A phenylalanine on a β-strand, touched by three binder side chains in the starting model, marked this site on the CS domain of chimpanzee dynein axonemal assembly factor 4. The binder was a nanobody. Every structure here was computed, and every verdict on binding was a prediction from scoring a modelled interface, not a measurement.

Target: LQVSDYSWQQTKTAVFLSLPLKGVCVRDTDVFCMENYLKVNFPPFLFEAFLYAPIDDESSKAKIGNDTIVFTLYKKEAAMWETLS

Starting nanobody: EVQLLESGGGEVQPGGSLRLSCAASGFTFSDYSMSWYRQAPGKQREWVSTILRSGFIVYAESVKGRFTISRDNAKNTLYLQMSSLRAEDTAVYYCAAGREYREDGEIYLGSKADYWGQGTLVTVKP

Folding the sequences together gives this model.
């Protein structure tokens, strides 16, 4: 199942993306990230985004809170994105 | 000592198939995400596919539907089954291992590889 109930905010240098885990345990969650791509697998759910512009995936992080993952994605080029994807 | 040793490269006609292997030693194979990368002459190294320790698989769009990544944790071996090969697939293929970092409440992103193999050459004749 693809997830659409995420939210995001940004600055010129970072994207903050919140993804509800829908009761799925953190240990059952897979995160894969590249410069232009984020995929989060938390069966039966899936989140996939082909990012609007490149990020510095090596410096970017996720924090897991109570039933959410919050991503901090640092942009390679400082700019406001028109869309997440 | 960590070693990643690729094999299975060679020459093939367009439309052909090859299976690459990567034998790993010196680390706990089942704790690592395993990836294939490739580098064509004069080009930057390009990510091909990753299989996470959970078995979750991701492919680059350029190879999706043609390549199949797999791992055998009992044999400490990573595989890449390549089909429908094209001239643009010609490259040195590298095996890479990256530890999946998880701390309480944090996940570090990125496909950072801790270890790299020497590479195996795949040539698809024009």
């Amino acid at each position: 199942l693809q997830v659409s109930d995420y939210s995001w905010q940004q600055t010129k240098t970072a994207v903050f993306l919140s993804l509800p885990l829908k009761g799925v345990c953190v240990r059952d969650t897979d995160v894969f990230c590249m410069e232009n791509y984020l995929k989060v697998n938390f069966p039966p759910f899936l989140f996939e985004a082909f990012l609007y512009a490149p990020i510095d995936d090596e410096s970017s992080k996720a924090k897991i809170g109570n039933d959410t993952i919050v991503f901090t994605l640092y942009k390679k080029e400082a700019a406001m994105w028109e869309t997440l994807s | 000592e960590v070693q990643l040793l690729e094999s299975g490269g060679g020459e093939v006609q367009p439309g052909g198939s090859l299976r690459l292997s990567c034998a790993a030693s010196g680390f706990t194979f089942s704790d690592y995400s395993m990836s294939w990368y490739r580098q064509a002459p004069g080009k930057q190294r390009e990510w091909v596919s990753t299989i996470l320790r959970s078995g979750f698989i991701v492919y680059a769009e350029s190879v999706k539907g043609r390549f199949t990544i797999s791992r055998d944790n009992a044999k400490n071996t990573l595989y890449l089954q390549m089909s429908s090969l094209r001239a643009e697939d010609t490259a040195v293929y590298y095996c890479a291992a990256g530890r999946e970092y998880r701390e309480d409440g944090e996940i570090y992103l990125g496909s950072k590889a801790d270890y790299w193999g020497q590479g195996t050459l795949v040539t698809v004749k024009p």

Residues are numbered sequentially along each chain, not by an antibody scheme. The binder's Trp47, Thr50 and Val58 surrounded that phenylalanine, Phe32. CDR2 also met the target's Asp30, Lys39 and Asn41, while CDR3 ran along the target from Asp57 to Ile64. Each step edited the incumbent, the best design so far, and only edits that scored above it were kept.

## Step 1: Position 56

Changing phenylalanine 56 to tyrosine in CDR2 scored below the starting design. Both rings lay against the target's Asp30, Lys39 and Asn41, but binder Val58 lost touch with target Tyr37. The added hydroxyl apparently found no partner.

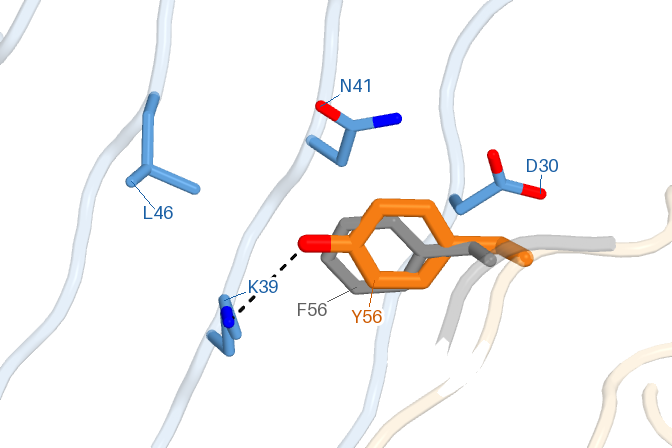
Phenylalanine 56 (gray) to tyrosine (orange), with target Asp30, Lys39 and Asn41 (blue). In every panel, a dashed line is a polar contact in that particular model; the text goes by what most predictions agree on, which may be fewer bonds.

## Step 2: Position 106

Glutamate 106 to isoleucine, in CDR3, scored far above the starting design and was kept. The glutamate had only grazed the target's Lys61 and Ala62, whereas isoleucine rested against Lys61. A β-branched residue may also have favored the extended backbone that paired with this target strand.

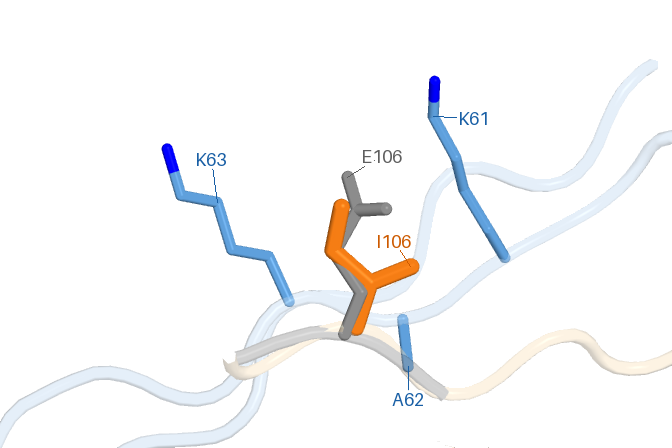
Glutamate 106 to isoleucine, beside target Lys61, Ala62 and Lys63.

## Step 3: Positions 110 and 111

Glycine 110 to histidine with serine 111 to asparagine was inferior by the score. Asn111 reached the target's Phe32 and Cys33, but binder residues 110 to 112 gave up their backbone hydrogen bonds to the target's helical Asp57 and Glu58, probably a poor exchange.

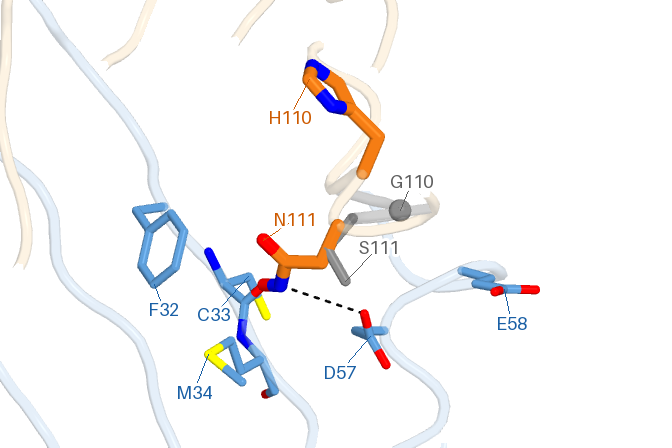
Glycine 110 to histidine and serine 111 to asparagine, with target Phe32, Cys33, Asp57 and Glu58.

## Step 4: Position 56

Phenylalanine 56 to tryptophan scored about level with the incumbent and was set aside. The larger ring gained the target's Phe32 but left its Leu46, and binder Lys64 came near the like-charged target Lys39. Gains and losses may have cancelled.

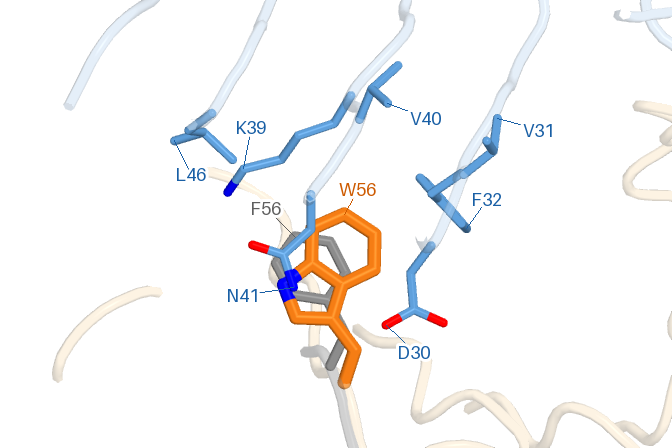
Phenylalanine 56 to tryptophan, among target Asp30, Phe32, Lys39 and Leu46.

## Step 5: Positions 50 and 54

Together, threonine 50 to valine and serine 54 to aspartate scored far below the incumbent. Val50 still touched target Phe32. Asp54 traded serine's hydrogen bond to target Asp30 for bonds to Lys39 and Asn41. The binder's Leu52 and Phe56 also left Asp30, although its Arg53 gained a salt bridge there. An acid placed near another acid may have displaced CDR2.

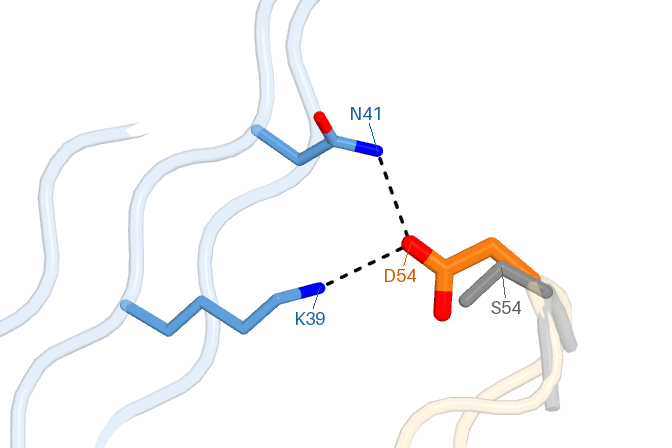
Serine 54 to aspartate near target Lys39 and Asn41, with the old binder laid onto the new pose.

## Step 6: Positions 56 and 98

Phenylalanine 56 to tryptophan with glycine 98 to arginine was superior by the score, and both were carried forward. Trp56 again reached target Phe32, while Arg98 in CDR3 formed a salt bridge with target Glu58 where glycine had made no lasting contact. Since tryptophan alone had been neutral, arginine probably supplied the gain, though not necessarily through that bridge.

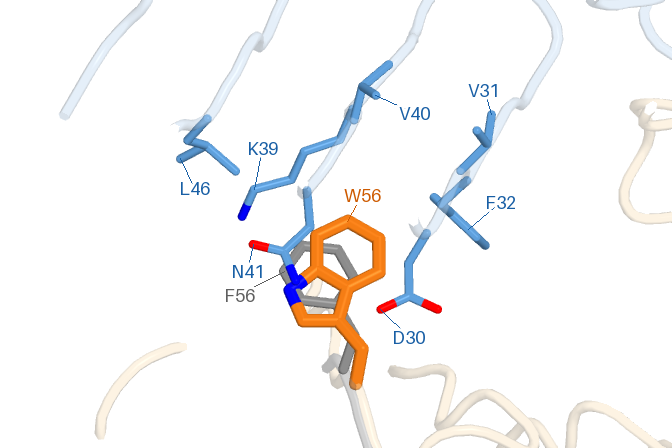
Phenylalanine 56 to tryptophan, with target Asp30, Phe32, Lys39 and Asn41.

## Step 7: Position 53

Arginine 53 to serine left the score essentially unchanged and was not kept. Neither side chain at this CDR2 position steadily touched the target.

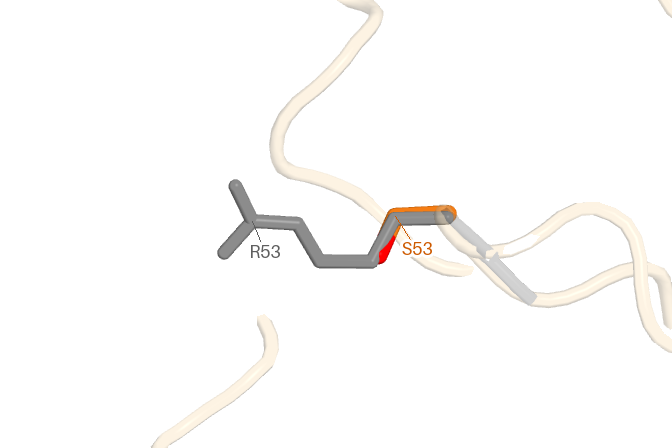
Arginine 53 to serine, with no target residue close enough to draw.

## Step 8: Positions 53 and 101

Arginine 53 to serine plus tyrosine 101 to arginine scored above the incumbent, and both edits stayed. The previous step pointed to Arg101, in CDR3, as the likelier cause. Neither position held the target before or after, so contacts did not explain the gain.

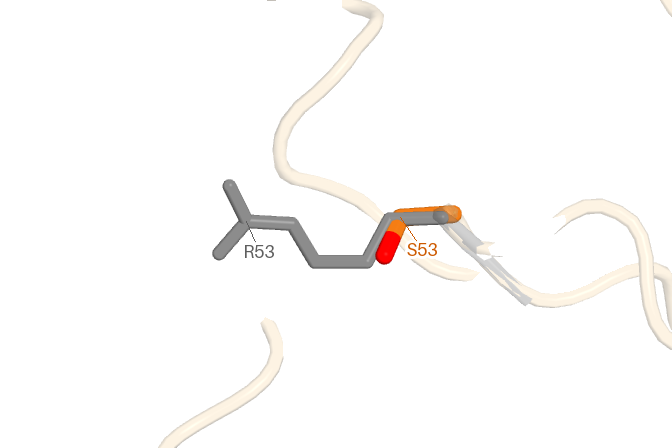
Arginine 53 to serine, with no target residue in drawing range.

## Step 9: Positions 50 and 58

Threonine 50 to valine with valine 58 to phenylalanine was far inferior by the score. Both positions still touched target Phe32 and Phe58 added target Lys39, but binder Trp56 lost Phe32. Crowding was one possible cause. Another was the loss of threonine's hydroxyl, shared with step 5.

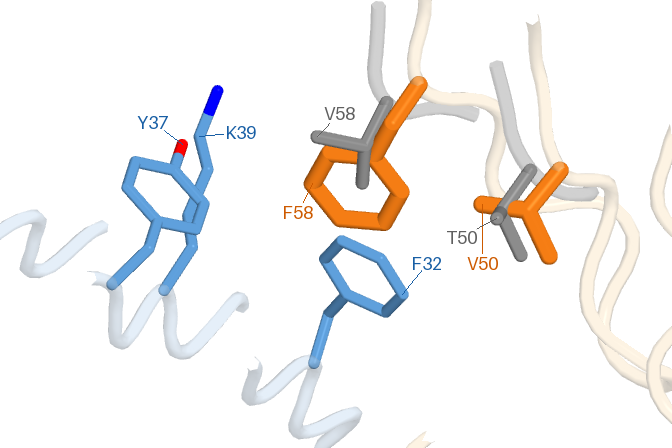
Threonine 50 to valine and valine 58 to phenylalanine, by target Phe32, Tyr37 and Lys39.

## Step 10: Position 109

Leucine 109 to glycine scored far below the incumbent. Leucine had nestled among the target's Cys33, Ser60, Lys61 and Phe71, its backbone bonded to Ser60. Glycine paired instead with the target backbone at Val31 and Cys33, and the shifted pose lost hydrogen bonds to Val26, Thr29 and Ile64. Leucine's fit seemed to have held CDR3 in register.

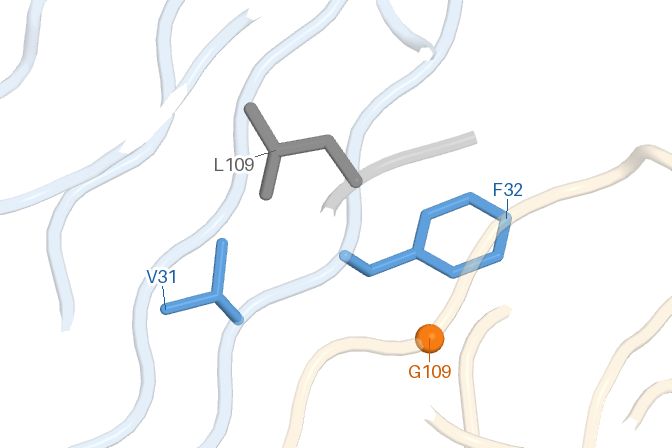
Leucine 109 to glycine near target Val31 and Phe32, with the old binder laid onto the new pose.

## Step 11: Positions 52 and 110

With leucine 52 to lysine and glycine 110 to alanine, the design scored below the incumbent. Lys52 added a salt bridge to leucine's contact with target Asp30. Ala110 kept the backbone bond to target Asp57 and touched Glu58, which parted from binder Arg98. Burying lysine's charge or crowding the helix may have outweighed the new contacts.

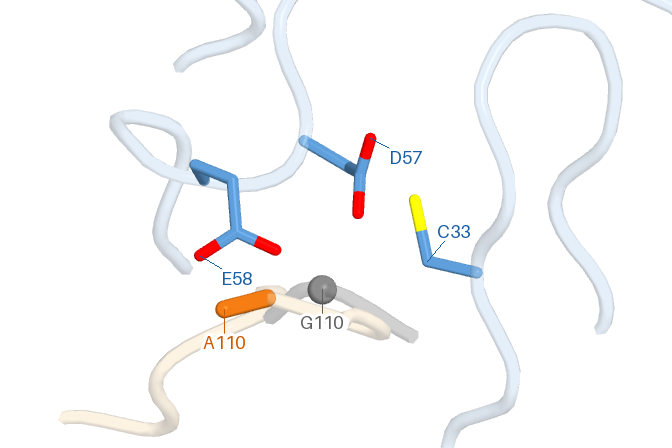
Glycine 110 to alanine, beside target Cys33, Asp57 and Glu58.

## Step 12: Positions 98 and 102

Arginine 98 to lysine with arginine 102 to histidine roughly tied with the incumbent. The salt bridge to target Glu58 disappeared, as did hydrogen bonds to the target backbone at Val26 and Thr29. Such polar contacts may have been worth little in competition with water.

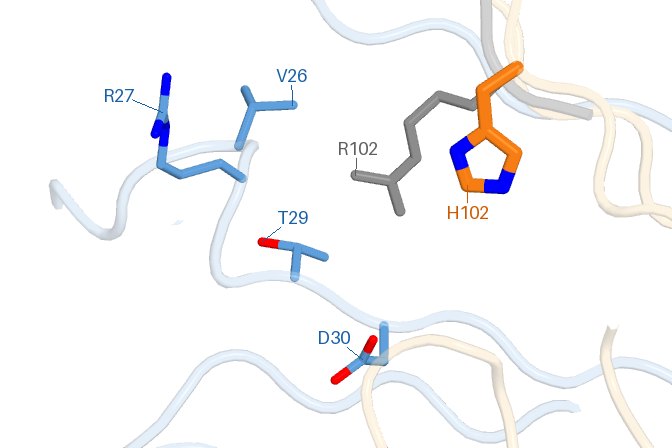
Arginine 102 to histidine, near target Val26, Arg27 and Thr29.

## Step 13: Position 56

Reverting tryptophan 56 to phenylalanine made no clear difference to the score, so tryptophan remained. The smaller ring lost target Phe32, while binder Val58 picked up target Tyr37 and Lys39, perhaps in compensation.

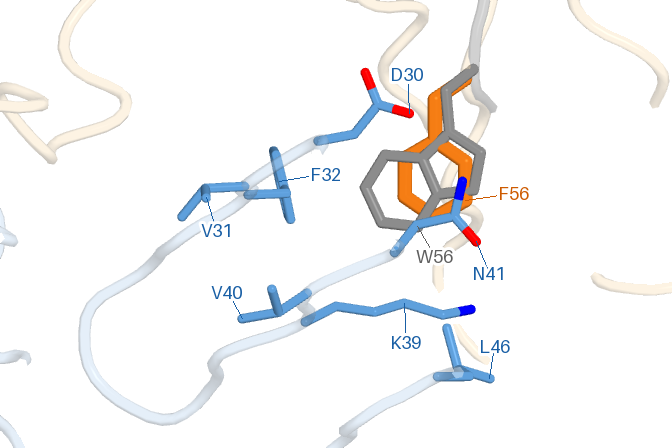
Tryptophan 56 to phenylalanine, among target Asp30, Phe32, Lys39 and Asn41.

## Step 14: Positions 109 and 111

Leucine 109 to aspartate with serine 111 to arginine proved far inferior by the score. Asp109 lay against target Phe32, outside leucine's pocket, and the pose moved. Arg111 left the target's Asp57 and Glu58 for a salt bridge with its Glu35, near the like-charged Lys76. A carboxylate presumably suited the largely nonpolar pocket poorly, though either edit could have contributed.

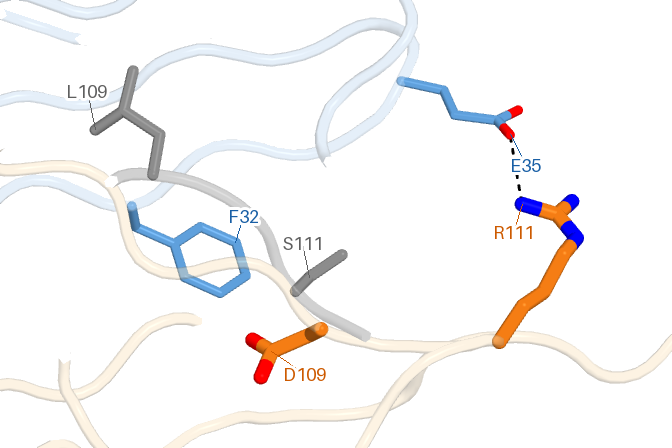
Leucine 109 to aspartate and serine 111 to arginine near target Phe32 and Glu35, with the old binder laid onto the new pose.

## Step 15: Position 102

Arginine 102 to tryptophan scored on a par with the incumbent. Hydrogen bonds to the target's Val26 and Thr29 gave way to packing against those residues and Ile64, suggesting that this loop region accepted quite different chemistries.

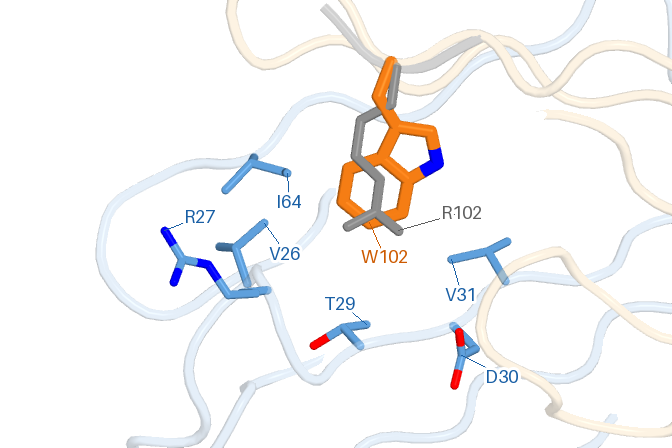
Arginine 102 to tryptophan, with target Val26, Thr29 and Ile64.

## Step 16: Positions 58 and 109

Combining valine 58 to isoleucine with leucine 109 to histidine scored far below the incumbent. Ile58 preserved the contact with target Phe32, but His109 abandoned the pocket to pair with target Val31 and Cys33. The pose slipped much as it had with glycine, making the polar histidine the likelier cause.

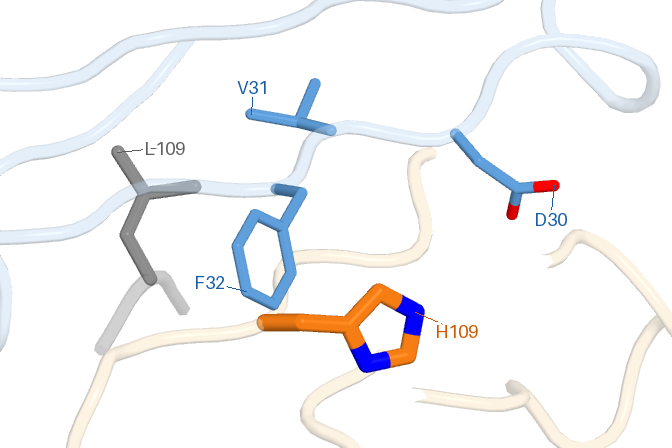
Leucine 109 to histidine near target Asp30, Val31 and Phe32, with the old binder laid onto the new pose.

## Step 17: Positions 98 and 113

After arginine 98 to lysine and alanine 113 to proline, the score was about the same. Position 113 had no lasting target contact in either form, and the salt bridge to target Glu58 again vanished without evident cost.

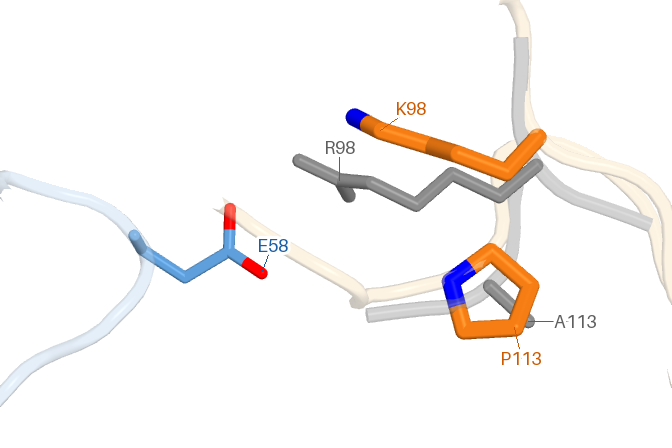
Arginine 98 to lysine and alanine 113 to proline, with target Glu58.

## Step 18: Position 109

Leucine 109 to serine was far inferior by the score. The residue left the pocket for backbone bonds with target Val31 and Cys33, and the binder's Arg102 and Gly105 lost their hydrogen bonds as the pose changed. Serine was probably too small and polar to anchor the loop.

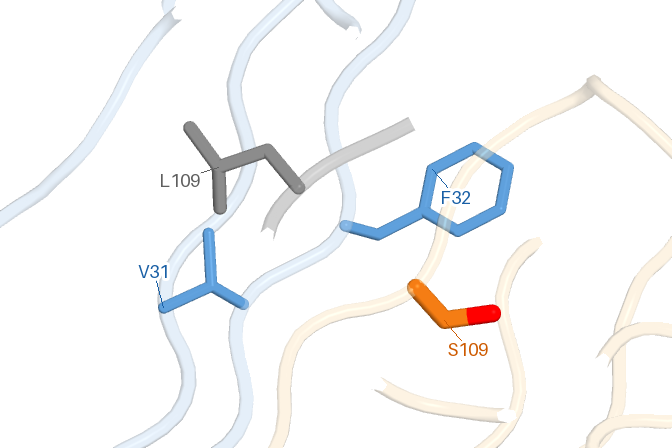
Leucine 109 to serine near target Val31 and Phe32, with the old binder laid onto the new pose.

## Step 19: Positions 102 and 109

Arginine 102 to asparagine with leucine 109 to tryptophan scored far below the incumbent. Asn102 released the target loop. Trp109 stayed in the pocket and touched more of the target, including Val31 and Leu73, but backbone bonds to target Ser60 and Asp57 were lost. Given the earlier tolerance at 102, tryptophan's bulk had probably pried CDR3 away.

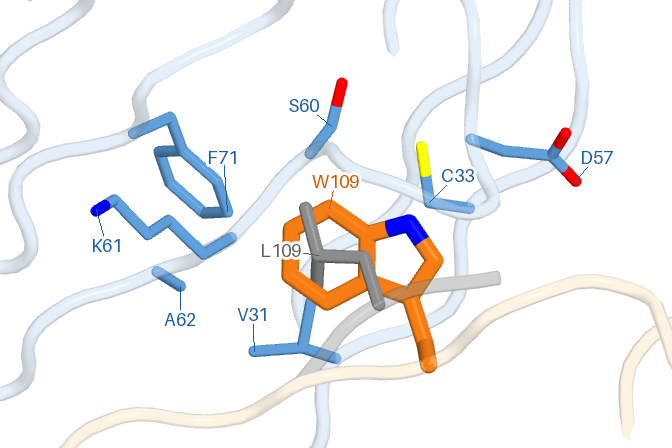
Leucine 109 to tryptophan, among target Cys33, Asp57, Ser60 and Phe71.

## The resulting design

The best design came from step 8 and scored far above the start, with a confidently predicted interface. It carried arginine 53 to serine, phenylalanine 56 to tryptophan, glycine 98 to arginine, tyrosine 101 to arginine and glutamate 106 to isoleucine.

Final nanobody: EVQLLESGGGEVQPGGSLRLSCAASGFTFSDYSMSWYRQAPGKQREWVSTILSSGWIVYAESVKGRFTISRDNAKNTLYLQMSSLRAEDTAVYYCAARRERREDGIIYLGSKADYWGQGTLVTVKP

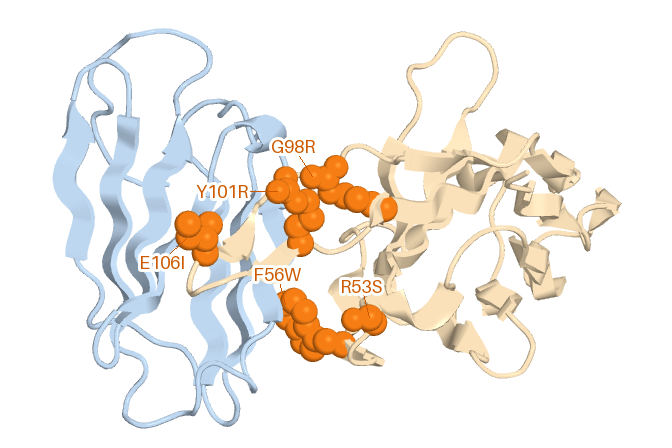
The final complex, with the target pale blue, the binder pale orange and the changed side chains as orange spheres.

In CDR3, the predictions favored leucine at 109, a medium-sized nonpolar side chain seated against the target's Cys33 and Phe71. Every design with a smaller, polar or bulkier replacement scored far lower. They also favored isoleucine over glutamate at 106, the largest gain, and retaining Gly110 and Ser111 against the target helix. Arginines at 98 and 101 appeared helpful for uncertain reasons, while position 102 was permissive.

Around the target's Phe32 and Asp30, the predictions favored phenylalanine or tryptophan over tyrosine at binder position 56. They preferred the uncharged Thr50, Leu52, Ser54 and Val58 left in place, although these were only changed in paired edits. Above all, they argued against pursuing extra contacts or salt bridges at the expense of CDR3's backbone pairing or CDR2's existing fit.